The starting design was a 124-residue nanobody set against a largely hydrophobic group of helices on its target, a BTB domain-containing protein from Rhynchospora. All structures and outcomes here were computed, and statements about binding reflect the predicted quality of the interface, untested by experiment.

Target sequence: MGQLLESKGRVDVNFEVGGKPFGAHKLILAARSPVFEAQLFGSLSDKGTGSIVVDEIEPCVFRALLHFIYTDALPNDANQEDCEMSSTAMMQHLLVAADRYAIDKLKSICEEKLSGSITGETVATTLALAEQHNCPQLRALCLNYAANPKKLVEIALTDGFAHLLLSCPEVIKELRKKLEIINH

Starting nanobody sequence: QVQLVESGGGSVQAGGSLRLSCAASGSTSGEILRAWFRQAPGKGREGVAVIFFLPLYADAVKGRFTISQDNAKNTLYLQMNSLKPEDTAMYYCAALAPGKRDQKGHGFSPSWYWGQGTQVTVSS

Backbone model:
Amino acid sequence: MGQLLESKGRVDVNFEVGGKPFGAHKLILAARSPVFEAQLFGSLSDKGTGSIVVDEIEPCVFRALLHFIYTDALPNDANQEDCEMSSTAMMQHLLVAADRYAIDKLKSICEEKLSGSITGETVATTLALAEQHNCPQLRALCLNYAANPKKLVEIALTDGFAHLLLSCPEVIKELRKKLEIINH
Amino acid sequence: QVQLVESGGGSVQAGGSLRLSCAASGSTSGEILRAWFRQAPGKGREGVAVIFFLPLYADAVKGRFTISQDNAKNTLYLQMNSLKPEDTAMYYCAALAPGKRDQKGHGFSPSWYWGQGTQVTVSS
Repeated sequence: MGQLLESKGRVDVNFEVGGKPFGAHKLILAARSPVFEAQLFGSLSDKGTGSIVVDEIEPCVFRALLHFIYTDALPNDANQEDCEMSSTAMMQHLLVAADRYAIDKLKSICEEKLSGSITGETVATTLALAEQHNCPQLRALCLNYAANPKKLVEIALTDGFAHLLLSCPEVIKELRKKLEIINH
Repeated sequence: QVQLVESGGGSVQAGGSLRLSCAASGSTSGEILRAWFRQAPGKGREGVAVIFFLPLYADAVKGRFTISQDNAKNTLYLQMNSLKPEDTAMYYCAALAPGKRDQKGHGFSPSWYWGQGTQVTVSS
């Protein structure tokens, strides 16, 4: 299956992602993603002739998404050469992409890997994504990590926490409640 | 645009006290967080204290430093007691404010605003 993707043999759909082209096979995409099924074969599908533009996904993330669809495995580290993301950032981006395309197995793999890599630098961003993409186990782990006052001063000064404050009011309410219990 | 000016730094003997002030001016509406950072010579910048509905402190300063603010004066304070030589650093006031939407129309890109810093030197 991965050999078919690399050869680009008999591609019948093209995507434009961050200005880069990606060829793929509609039946393979639809078999792995109900979102691609609806987009490519649904009653609302556009039978037009142009490339499908994919917004909000980095090209290297989309490449890793296609790799998983075709092979049921994540790319090896060798595929990172054109991607400037850390391993954690790649898993964060893949979590979002997997949720967008309803690829439940990939989403679960990303949740598991992110759960094992929680740090003060990453936890706020991961927590925001877990809230926004309905990852309750990952959310709980991140929230418990952040609800330690010793760690929170470090976390509070990250760009991810700034985003969390603006985007996730229910998470912030829970964090405040946990901190009030500790300080009472 | 928010402008932050620190004051109150200086030299003090170990065990002494200093009070840092950070006056904010300009467009201060919408500020989310206020914090103190410090940077010792040859080291990275580290968080010291932040107000997130309640004061939070780094372990190295907990019990010795107190962060507070006076909203009427738009001023953030750091009371530093029982100072140690390890507290020697440039101290920076910082404020987090919502940014503008990006070119793709996504939400705010939050921005940290920094003061110029005030030197604190603690001699043994």

Numbering runs sequentially along each chain, without an antibody scheme. In CDR2, Phe52 lay among target Leu152, Phe161, Leu165, Ile172, Leu175, Arg176 and Leu179. Phe53 rested against target Arg176 and Glu180, and Asp59 formed a salt bridge with target Lys150. Binder Phe37, Val50 and Trp112 gathered around target Leu157, while CDR1 and CDR3 covered the stretch from target Phe161 to Leu166. This design was the initial reference, and each substitution was made in the nanobody, on the best design so far.

Ile32→Val/Asp59→Glu/His106→Tyr was predicted to be tolerated, and the reference stayed. In CDR1, the shorter Val32 kept target Leu165 but lost Leu166. Glu59 only grazed target Lys150, and Tyr106 lacked the histidine's faint contact with target Glu56. The salt bridge therefore seemed dispensable, at least in this combination.

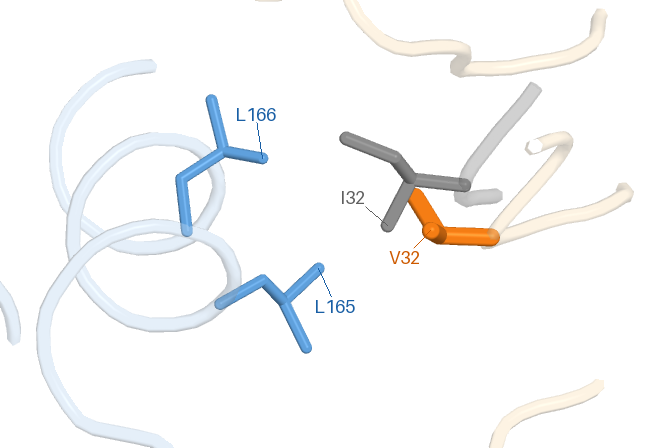
Ile32→Val beside target Leu165 and Leu166, with the old side chain gray, the new one orange and target residues blue. Throughout, dashed lines are the polar contacts of just the one model drawn; the discussion ignores those that don't recur across predictions.

With Val50→Asn/Pro110→His, computed binding went down sharply, and the nanobody could not be placed reliably. Val50 had touched target Val153 and Leu157, and CDR3 Pro110 had touched target Ala162 and Leu166. Both substitutions brought polar groups to nonpolar surfaces, a plausible cost, though their shares could not be separated.

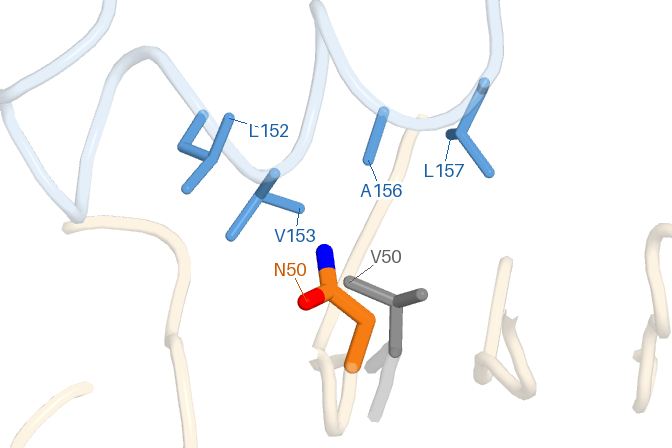
Val50→Asn with target Leu152, Val153, Ala156 and Leu157.

Leu33→Met/Leu56→Tyr scored above the reference and replaced it. In CDR1, the flexible Met33 retained target Phe161 and Leu165 and added Ala156. In CDR2, Tyr56 kept target Leu152 and extended to Pro149 and Leu179. Binder Phe52 lost target Leu165, but the wider nonpolar coverage from the pair probably outweighed that.

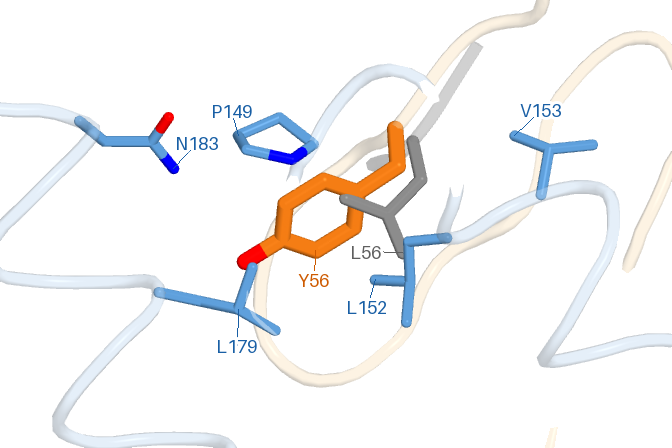
Leu56→Tyr with target Pro149, Leu152, Val153, Leu179 and Asn183.

Phe108→Ile was predicted to be harmless and was not kept. The CDR3 phenylalanine had only brushed target Leu166, and isoleucine made no lasting contact, suggesting that the ring had contributed little.

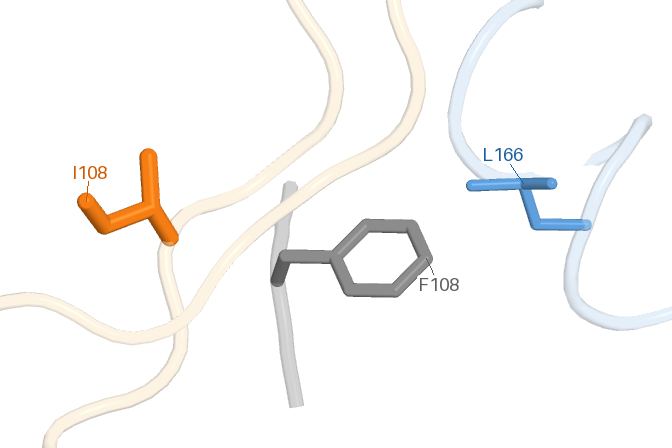
Phe108→Ile near target Leu166.

Ile32→Met outperformed the reference in silico and was carried forward. Methionine touched the same target residues as isoleucine, Leu165 and Leu166. Its unbranched chain may have settled more comfortably against them, but the contacts alone did not explain the gain.

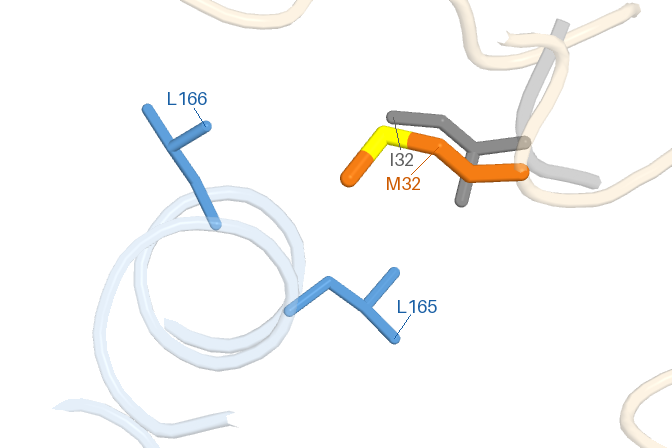
Ile32→Met beside target Leu165 and Leu166.

Ser109→Ile left computed binding essentially level, so the reference stood. Neither side chain at this CDR3 position engaged the target consistently, leaving the added hydrophobic bulk with no apparent partner.

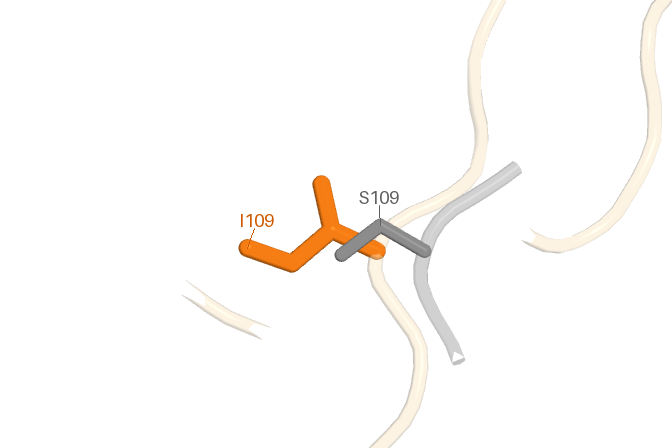
Ser109→Ile, with no target residue close enough to be drawn.

Tyr56→Leu/Pro110→Ile was predicted to be damaging and was dropped. Leu56 held target Leu152 and picked up Val153, but gave up Pro149 and Leu179. Ile110 kept the proline's partners, while binder Met32 lost target Leu166. The result fitted a benefit from tyrosine's reach, although removing proline's backbone constraint could also have mattered.

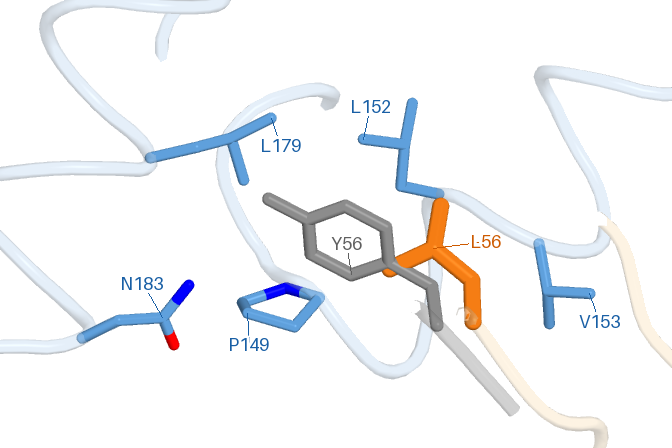
Tyr56→Leu with target Pro149, Leu152, Val153, Leu179 and Asn183.

Phe53→Leu scored far below the reference. The phenylalanine had lain against target Arg176, whereas leucine touched Glu180 instead. An aromatic face can associate favorably with arginine's long chain and flat, charged tip, and leucine presumably offered a poor replacement.

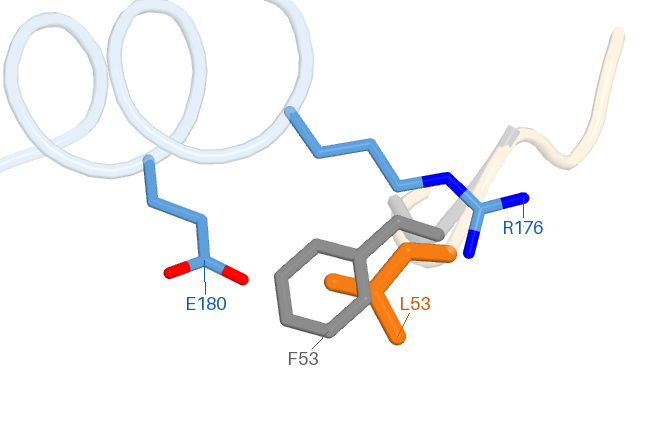
Phe53→Leu with target Arg176 and Glu180.

Phe52→Lys/Phe108→Leu/Trp112→Lys was predicted to be very harmful, and no dependable binding arrangement emerged. Phe52 had occupied the target's hydrophobic pocket, Trp112 had covered target Leu157, and Phe108 had been peripheral. Burying lysine charges at the first two sites was the likely problem, though neither was tested alone.

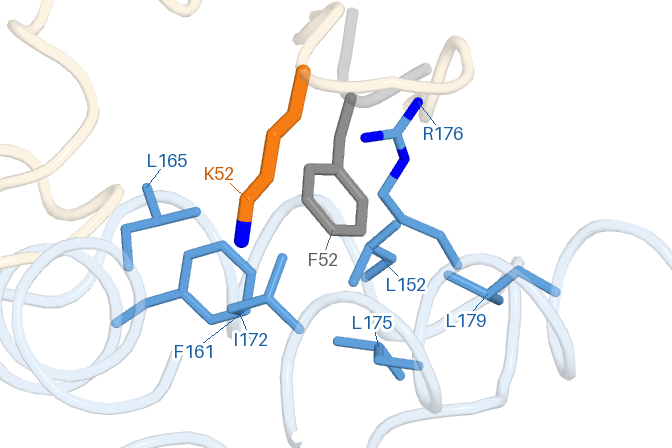
Phe52→Lys, laid onto the earlier design's pose, among target Leu152, Phe161, Leu165, Ile172, Leu175, Arg176 and Leu179.

Phe52→Val/Leu54→Gln scored about even with the reference, which was retained. Val52 kept only target Phe161 from the pocket, and position 54 still just skimmed target Asn183. However, binder Phe53 gained target Ile172 and Leu175, apparently filling some of the vacated space. Binder Val50 also gained target Leu157, while Pro110 lost target Leu166.

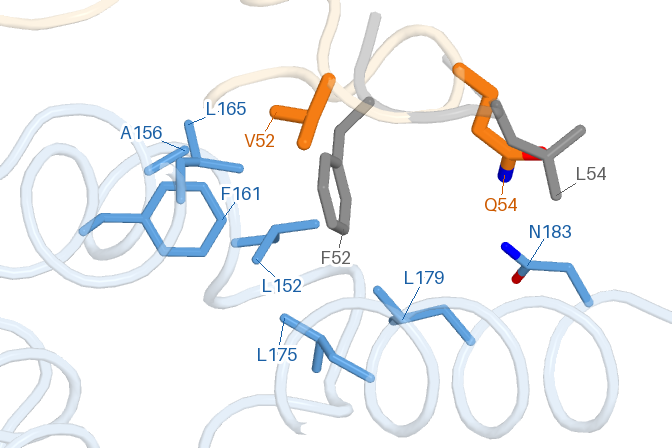
Phe52→Val/Leu54→Gln with target residues including Leu152, Phe161, Leu175, Leu179 and Asn183.

Ala58→Val/Pro98→Lys/Ser109→Ile was predicted to be advantageous and became the reference. In CDR2, Val58 turned a marginal contact with target Val153 into firm packing. In CDR3, Lys98 reached target Leu166, which the proline had not engaged, perhaps using the nonpolar part of its chain. Ile109 remained off the target and had been neutral alone, so the gain probably came from one or both of the other substitutions.

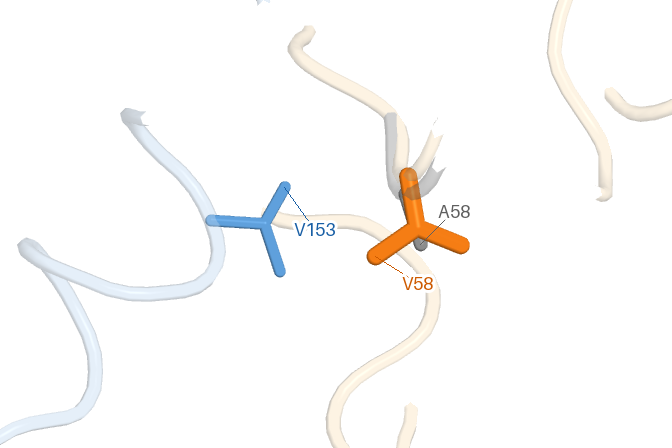
Ala58→Val beside target Val153.

Phe52→Val/Phe53→Leu/Phe108→Tyr badly underperformed the reference in silico. Val52 touched just target Phe161 and Leu165, and Leu53 stayed by target Arg176 without taking over the pocket. Binder Met33 lost target Leu165, and Tyr108 remained marginal. Removing both CDR2 rings seemed to leave the pocket underfilled.

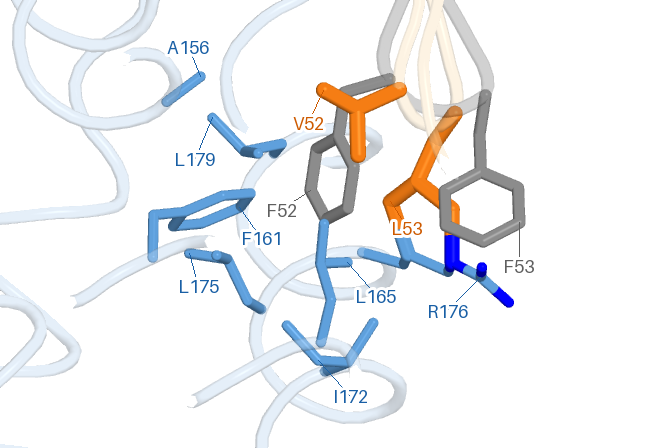
Phe52→Val/Phe53→Leu with target residues including Phe161, Leu165, Ile172, Leu175, Arg176 and Leu179.

Phe108→Tyr alone was predicted to be tolerated and was not adopted. Like phenylalanine, tyrosine merely grazed target Leu166. This pointed to the CDR2 substitutions as the source of the preceding loss.

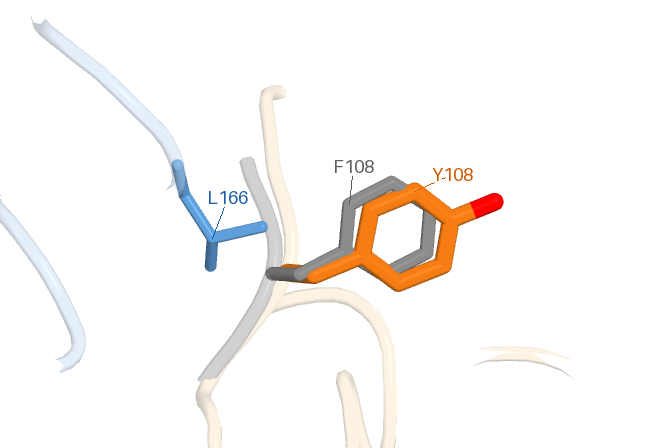
Phe108→Tyr near target Leu166.

When Phe53→Leu was made on the current reference, computed binding went down. Leucine had no persistent target contact, and binder Phe52 picked up target Arg176. That may have softened the loss, which was smaller than on the earlier reference, but it did not make up for the missing ring.

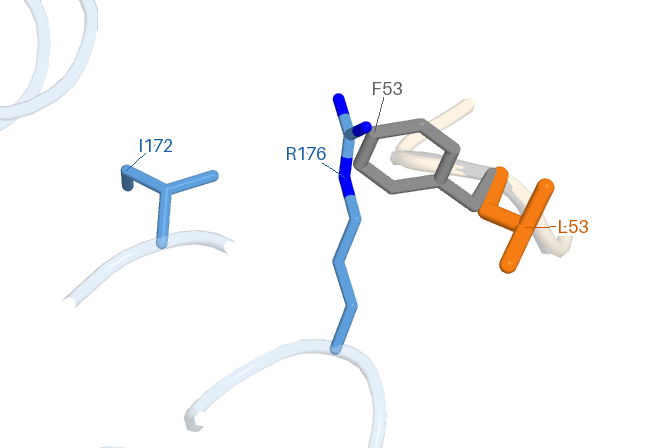
Phe53→Leu with target Ile172 and Arg176.

Phe52→Val/Phe53→Leu/Pro55→Ser was predicted to be severely damaging. Val52 again touched only target Phe161 and Leu165, and binder Met33 again lost target Leu165. Leu53 added target Leu175 to Arg176, but this seemingly could not replace the aromatic bulk. Position 55 stayed clear of the target as either proline or serine.

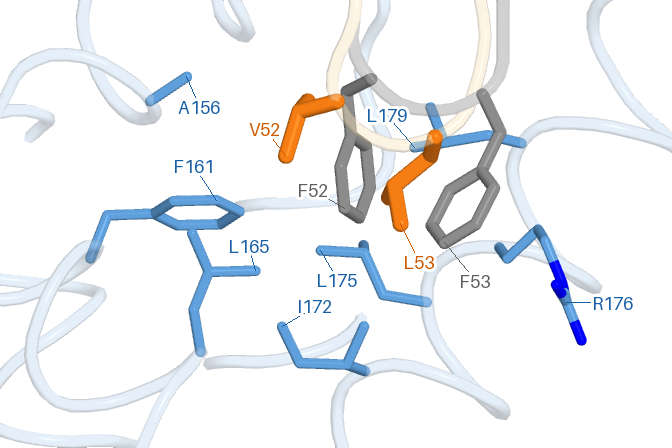
Phe52→Val/Phe53→Leu with target residues including Phe161, Leu165, Leu175 and Arg176.

Phe52→Val/Gly107→Glu was predicted to be harmless, leaving the reference in place. Val52 retained only target Phe161, and binder Met33 lost target Phe161 and Leu165, yet Phe53 gained target Leu175 and Leu179. Position 107 in CDR3 had no stable contact before or after. Once more, the neighboring ring appeared to compensate for a small residue at 52.

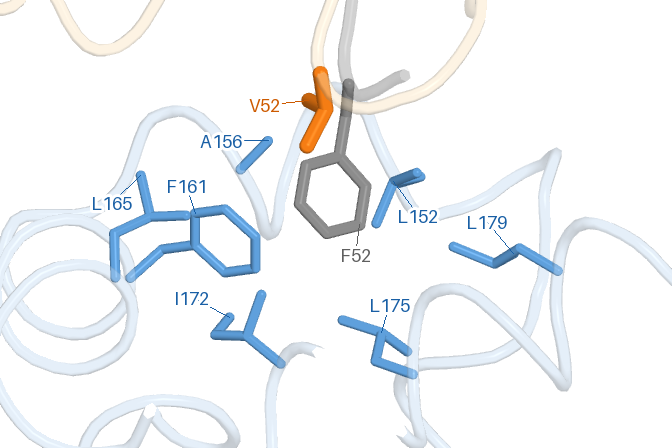
Phe52→Val with target residues including Leu152, Phe161, Ile172, Leu175 and Leu179.

Phe52→Val/Phe53→Leu, with no accompanying substitution, scored far below the reference and gave no trustworthy pose. The rings that had engaged the pocket and target Arg176 were both gone. This pair was thus enough for a large predicted loss, supporting the idea that Val52 depended on Phe53.

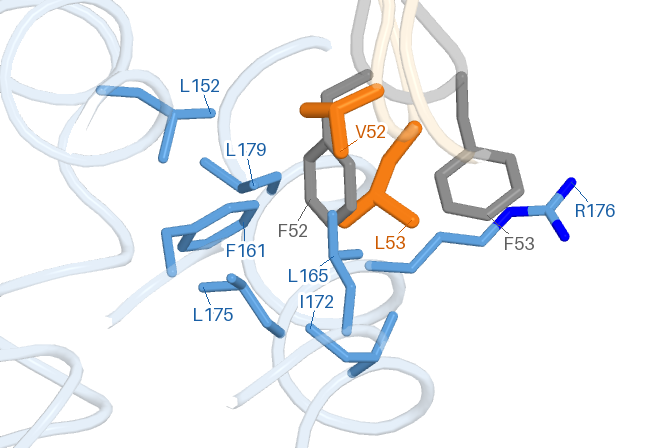
Phe52→Val/Phe53→Leu with target Leu152, Phe161, Leu165, Ile172, Leu175, Arg176 and Leu179.

With Leu96→Phe/Phe108→Tyr/Pro110→Val, computed binding fell steeply. In CDR3, Phe96 still touched target Ala162, Val110 still touched target Ala162 and Leu166, and Tyr108 stayed peripheral, so the contacts gave no explanation. Since Tyr108 had been tolerated alone, crowding by the larger Phe96 or altered loop geometry without Pro110 seemed more likely causes.

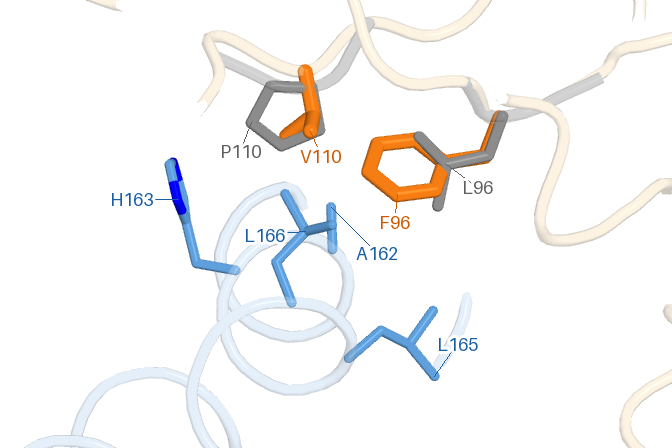
Pro110→Val/Leu96→Phe with target Ala162, His163, Leu165 and Leu166.

The best design overall carried Ile32→Met/Leu33→Met/Leu56→Tyr/Ala58→Val/Pro98→Lys/Ser109→Ile. It scored far above the starting design, and its predicted interface was moderately confident. Its model also showed a salt bridge between binder Lys104 and target Glu56, which no substitution had tested directly.

Final nanobody sequence: QVQLVESGGGSVQAGGSLRLSCAASGSTSGEMMRAWFRQAPGKGREGVAVIFFLPYYVDAVKGRFTISQDNAKNTLYLQMNSLKPEDTAMYYCAALAKGKRDQKGHGFIPSWYWGQGTQVTVSS

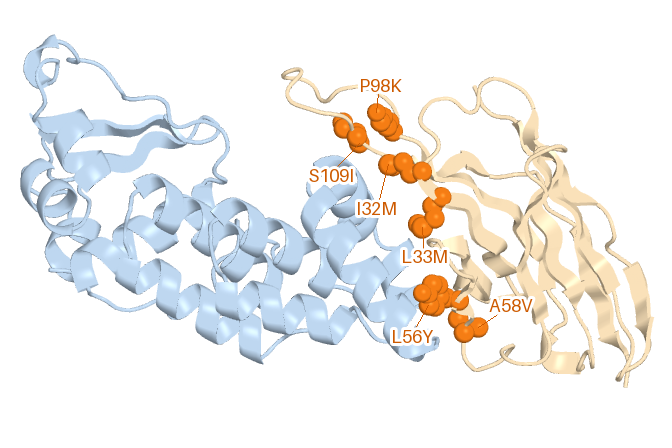
The whole final complex, with the target pale blue, the binder pale orange and side chains that differ from the start as orange spheres.

For this target, the predictions favored broad nonpolar coverage of the helices, centered on aromatic residues in CDR2. Binder Phe52 filled the pocket formed by target Leu152, Phe161, Ile172, Leu175 and Leu179, and Phe53 lay against target Arg176. Valine at 52 was tolerated only while Phe53 remained, and every design with leucine at 53 scored lower.

Around that center, the predictions favored methionine at binder position 32, against target Leu165 and Leu166. Met33 with Tyr56, and Val58 with Lys98, also extended the coverage, although their benefits were seen only in combination. Binder Phe37, Val50, Leu96 and Trp112 supplied nonpolar contacts worth preserving, and every design that replaced Pro110 scored lower, always alongside other substitutions. Positions 108 and 109 offered little on their own. The predictions argued against removing the ring at 53, especially together with the one at 52, against polar or charged replacements at the hydrophobic contacts of 50, 52, 110 and 112, and more tentatively against extra bulk at 96.